The target is a bacterial MazG nucleotide pyrophosphohydrolase domain-containing protein.

Target sequence: MSDADALFDRAASQTVELANRLSESDPKADLWDIADGLLAGAVHYWLYTRQPCGDPRCEQCAPISTAEERLALLLQDVEQYARDSDYYHAPTDLNVGRA

Starting nanobody, numbered sequentially along the chain: QVQLVESGGGLVQPGGSLRLSCAASGFTLSKALMSWVRQAPGEGFEWVSSITSSGLIFDGDSAKGRFTTSRDDAKNTLYLQMSNLQPEDTGVYYCATIESTRSGRLDVSWGQGTQVTVSS

All structures and outcomes here are computed predictions, and none has been measured in an experiment.

The double mutation S53T/S100T is predicted to destabilize the complex severely relative to the starting design, which serves as the template. In that template, binder S53 in CDR2 hydrogen-bonds to target Q76, and binder S100 in CDR3 to target R50 and D77. The variant has no reliable bound structure. Threonine keeps the hydroxyl, so its added methyl may crowd one of these sites, but either mutation could be responsible. Neither is kept.

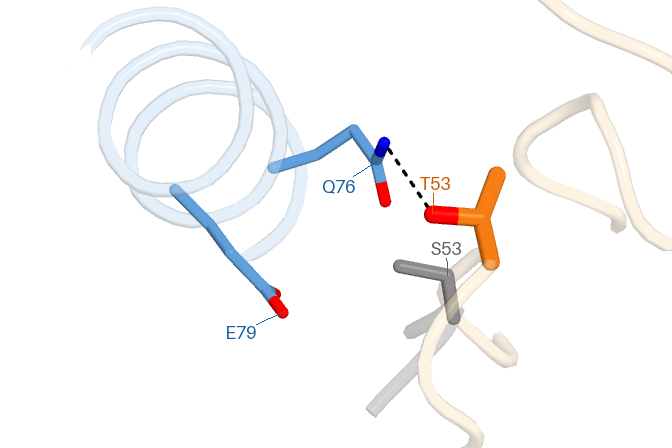
Binder S53T beside target Q76 and E79, with the old side chain in gray, the new one in orange and target residues in blue. The close-ups each come from a single predicted structure, whose polar contacts are dashed; the description keeps to bonds found in a majority of the models.

Introducing S53R into the binder leaves its predicted affinity about the same. Arginine keeps the backbone hydrogen bond to target Q76, trades the other Q76 bond for one to Q80, and lies against E79 and R83. Bringing a positive charge near target R83 may cancel the benefit of the longer reach. The template is unchanged.

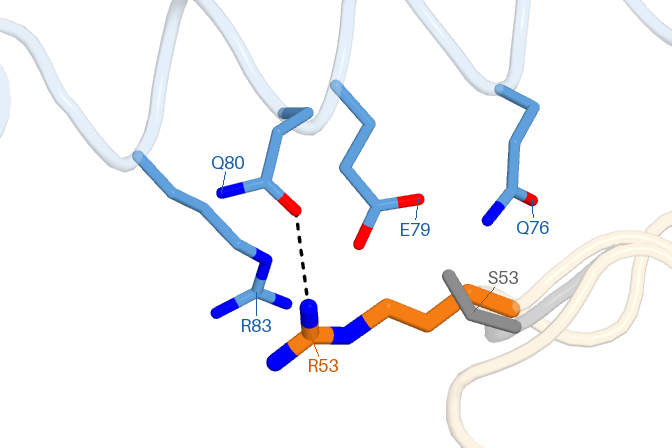
Binder S53R with target Q76, E79, Q80 and R83.

T52I makes no appreciable difference to modelled complex formation. Binder T52 only grazes target A72 and Q76, whereas isoleucine settles against both and reaches L75. A nonpolar side chain is a reasonable match for this helix face, but the added contact brings no clear gain by itself, and the variant is set aside.

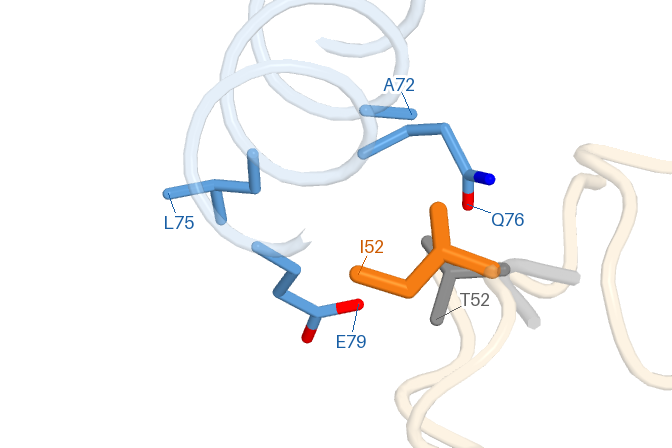
Binder T52I with target A72, L75, Q76 and E79.

Carrying I98V, the binder is predicted to interact with the target more strongly than the template does. Isoleucine and valine at this CDR3 position both rest on target P63, so the contacts do not explain the gain. The smaller side chain may simply fit more easily against the proline. This variant becomes the template.

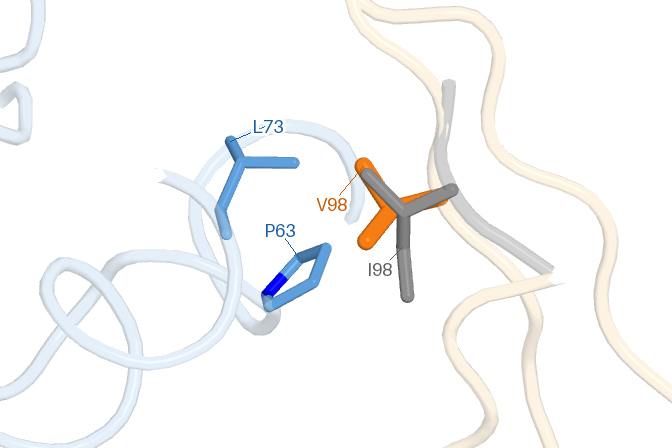
Binder I98V with target P63 and L73.

Against the new template, F58N gives far weaker predicted binding. Binder F58 covers target L71, A72 and L75, a hydrophobic patch on a helix. With asparagine there, the binder cannot be placed with confidence, probably because a small polar amide is a poor substitute for the ring on such a surface. F58 stays.

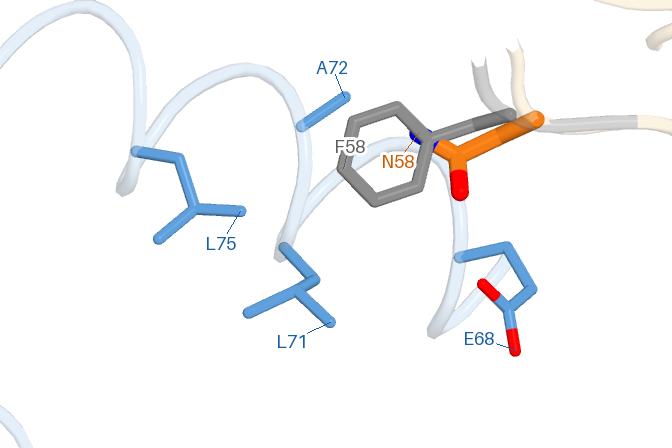
Binder F58N with target E68, L71, A72 and L75.

K31R leaves the computed stability of the complex essentially unchanged. Lysine and arginine at this CDR1 position both make only glancing contact with target Q76. Exchanging one positive side chain for another at the edge of the interface appears to matter little, and the template keeps K31.

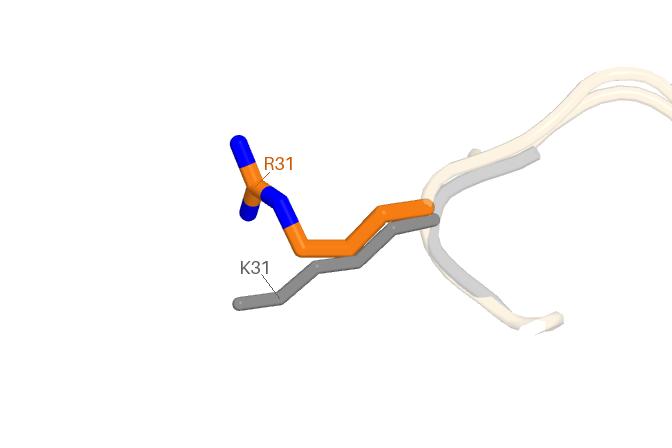
Binder K31R, with no target residue near enough to be drawn.

Introducing S53H/L106R sharply lowers predicted affinity. In the template, binder S53 hydrogen-bonds to target Q76 and E79, while binder L106 rests against target I64. The variant yields no dependable binding geometry. A charged arginine may suit the nonpolar I64 poorly, and histidine may disturb the hydrogen bonds, but the two effects cannot be separated. Both mutations are dropped.

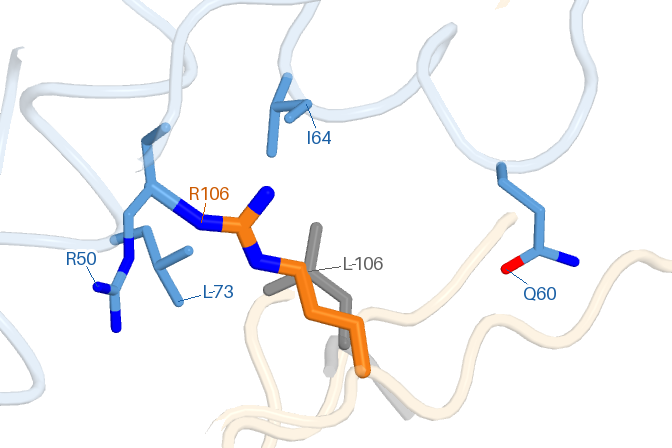
Binder L106R with target R50, Q60, I64 and L73.

The consequence of F58Y for modelled complex formation is a loss. Tyrosine still lies on target A72 and L75 but gives up the contact that phenylalanine makes with L71. Together with F58N, this suggests that the patch prefers a fully nonpolar ring, and that even an added hydroxyl has a cost. The template retains phenylalanine.

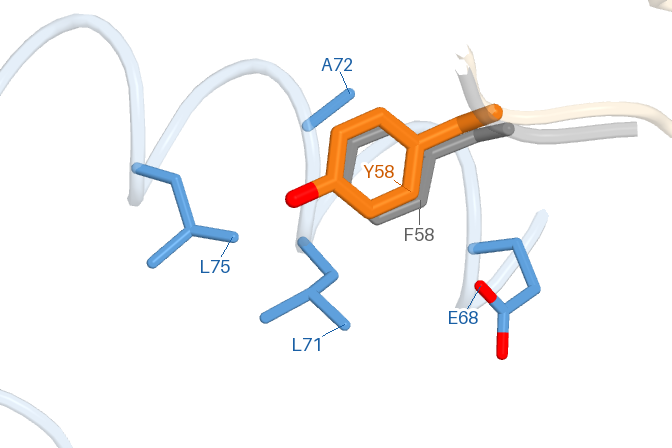
Binder F58Y with target E68, L71, A72 and L75.

With S54L/V108D, the binder is expected to hold the target far more weakly than the template does. Binder S54 hydrogen-bonds to target E79, and binder V108 sits against target P63; no trustworthy complex emerges once both are replaced. Leucine removes a hydroxyl and aspartate brings charge to a nonpolar contact, so either could account for the loss. The pair is discarded.

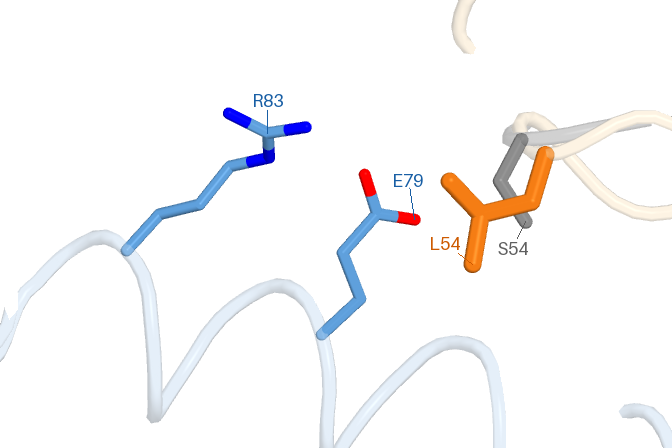
Binder S54L with target E79 and R83.

Compared with the template, R102V/L106Y is a much weaker predicted binder. Binder R102 lies along target A4 and F8 and forms a salt bridge with D5, while binder L106 contacts target I64. Valine cannot supply that reach or charge, and tyrosine may be too bulky at 106. The variant's placement is too uncertain to check either idea, and the template stands.

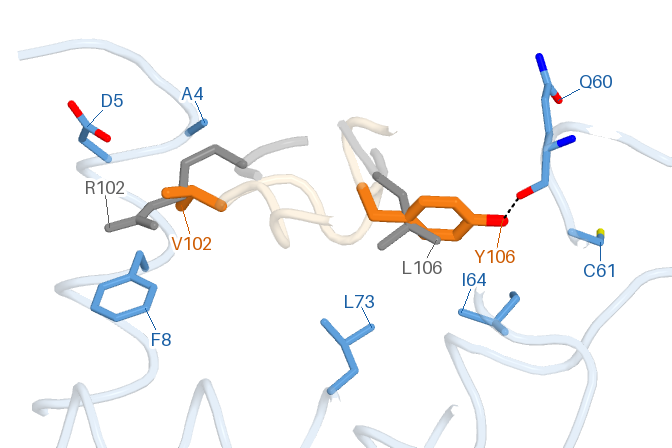
Binder R102V/L106Y with nearby target residues, including A4, D5, F8 and I64.

V98F/L106F destabilizes the modelled complex. Both rings touch more of the target: binder F98 adds target A62 to P63, and binder F106 adds target P63 and L73 to I64. Elsewhere, however, binder F45 loses target A62, and binder S100 loses its hydrogen bond to target R50. The extra bulk around this target loop seems to displace neighboring contacts, and the variant is not adopted.

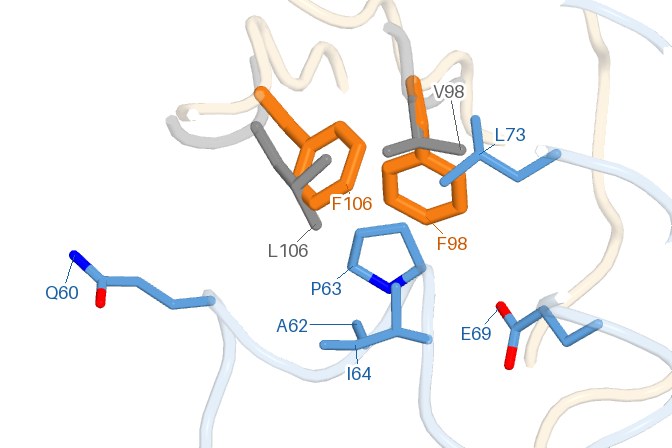
Binder V98F/L106F with nearby target residues, including A62, P63, I64 and L73.

Introducing S100G greatly reduces the binder's predicted affinity. Glycine removes the hydroxyl of a serine that hydrogen-bonds to target R50 and D77, and the bound arrangement becomes uncertain. As a lone mutation, it points directly to the importance of binder S100, probably for those polar contacts, although a more flexible CDR3 could also contribute. Serine is retained.

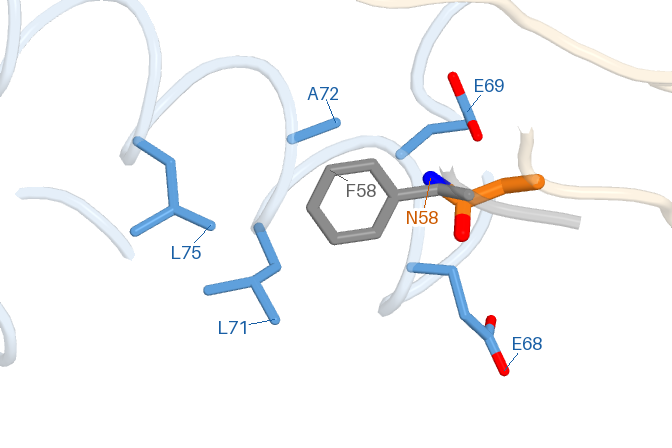
Binder F58N with target E68, E69, L71, A72 and L75.

That last variant concerns S100 alone; just ahead of it in order comes F58N/L106S, which brings a large loss in modelled complex formation. Binder F58 on target L71, A72 and L75 and binder L106 on target I64 both give way to small polar residues, leaving no reliable complex. F58N alone already has a similar effect, so little can be inferred about L106S. As with S100G, the template is unchanged.

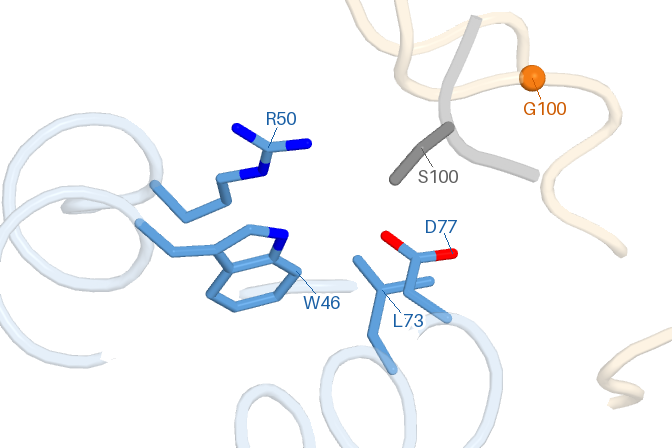
Binder S100G with target W46, R50, L73 and D77.

Carrying S100L/R102H, the binder has a far weaker predicted interaction than the template. Leucine cannot reproduce the hydrogen bonds from binder S100 to target R50 and D77. Histidine, shorter and mostly neutral, is unlikely to replace binder R102 in its salt bridge with target D5 or its contact with A4 and F8. No convincing complex is obtained, the blame cannot be divided, and neither mutation is kept.

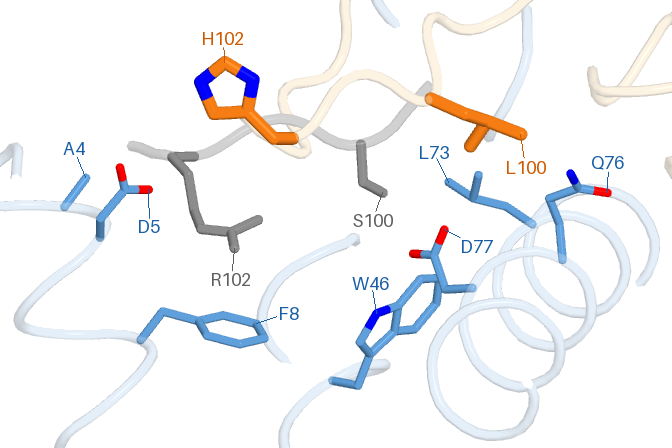
Binder S100L/R102H laid onto the template's pose, with target residues including A4, D5, F8 and D77.

Set against the template, S50T/T52I gives stronger predicted binding. Binder S50 and T52 hardly reach the target, whereas T50 meets target A72 and I52 meets target A72, L75 and Q76. The hydrogen bond from binder S54 to target E79 also switches to a backbone one. T52I alone is neutral in the starting design, so the gain may come from S50T or from the two filling the space over A72 together. This variant, which includes I98V, becomes the template.

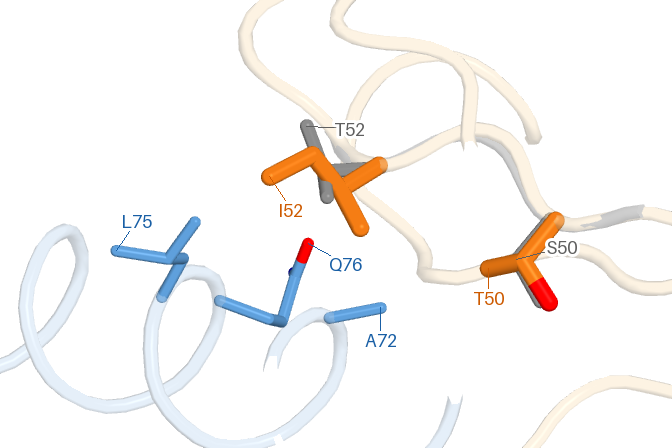
Binder S50T/T52I with target A72, L75 and Q76.

S53R/S103G stabilizes the computed complex. Binder R53 keeps the backbone hydrogen bond to target Q76 and replaces serine's other hydrogen bonds with a salt bridge to target E79, while lying against the like-charged target R83. Binder S54 loses its backbone bond to target E79, and binder position 103 only brushes target A4 before and after. S53R alone is neutral in the starting design, so the gain could reflect the new salt bridge, a freer CDR3 backbone, or both. Both mutations enter the template.

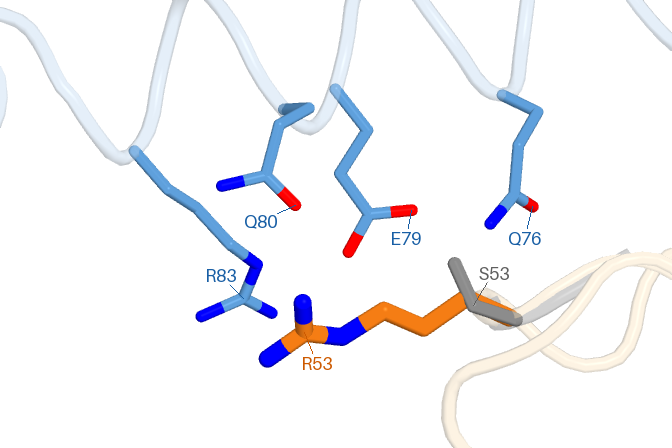
Binder S53R with target Q76, E79, Q80 and R83.

Introducing L33F leaves predicted affinity about where it is. Leucine and phenylalanine at this CDR1 position both contact target A72, L73 and Q76. Binder S54 regains its backbone hydrogen bond to target E79, but binder T50 loses its packing against target A72, and these changes may offset each other. The template keeps L33.

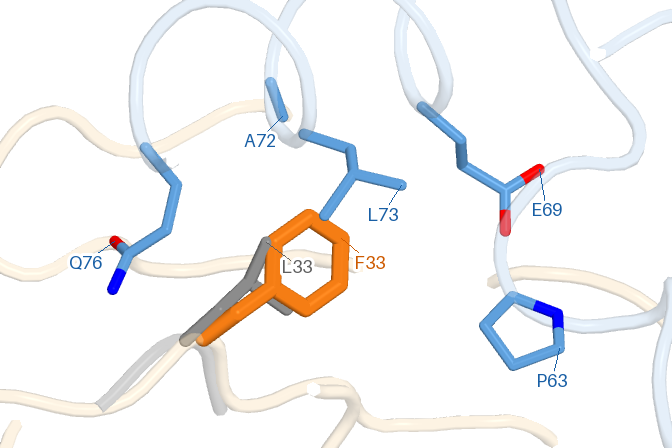
Binder L33F with target P63, E69, A72, L73 and Q76.

I52A/S100L causes a large loss in modelled complex formation. In the template, binder I52 lies against target A72 and Q76, and binder S100 hydrogen-bonds to target D77. Alanine shortens the first side chain, leucine removes the hydroxyl of the second, and the binder no longer finds a well-defined position. The result agrees with the other S100 replacements, though I52A may contribute. The variant is rejected.

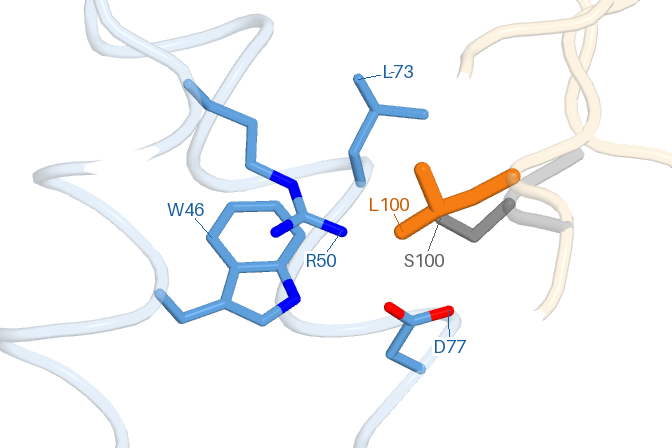
Binder S100L with target W46, R50, L73 and D77.

The best design overall carries S50T/T52I/S53R/I98V/S103G. It is predicted to bind far better than the starting nanobody, and its interface is modelled with confidence.

Final sequence: QVQLVESGGGLVQPGGSLRLSCAASGFTLSKALMSWVRQAPGEGFEWVSTIIRSGLIFDGDSAKGRFTTSRDDAKNTLYLQMSNLQPEDTGVYYCATVESTRGGRLDVSWGQGTQVTVSS

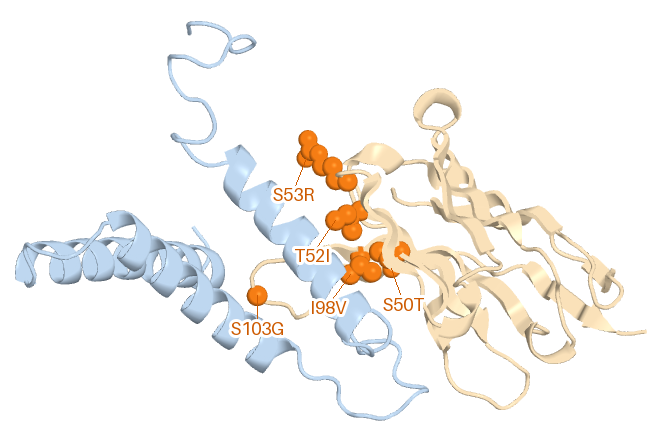
The whole final complex, with the target in pale blue, the binder in pale orange and the side chains that differ from the start as orange spheres.

The predictions favor a binder that covers the target helix around L71, A72 and L75 with nonpolar surface. Binder position 58 does best with phenylalanine, less well with tyrosine and far worse with asparagine. Binder T50 and I52 help as a pair over target A72, and binder position 33 accepts leucine or phenylalanine. Farther along the helix, binder R53 pairs with target E79, although its benefit appears only alongside S103G in an already improved template.

The polar position most clearly worth preserving is binder S100, facing target D77. Every variant that replaces it fares far worse, though only glycine is tested alone. Binder R102, against target A4 and F8, is also best left in place on the evidence of double mutations.

At target P63 and I64, the predictions favor modest aliphatic side chains: binder V98, L106 and V108. Binder framework residues G42, F45, W47 and W110 contact the target between P56 and E69, and their tolerance for mutation is untested. The changes to avoid are polar groups on the hydrophobic helix patch, loss of the serine at 100 and, judging from paired mutations, charge or aromatic bulk against target P63 and I64, even when that bulk adds contacts.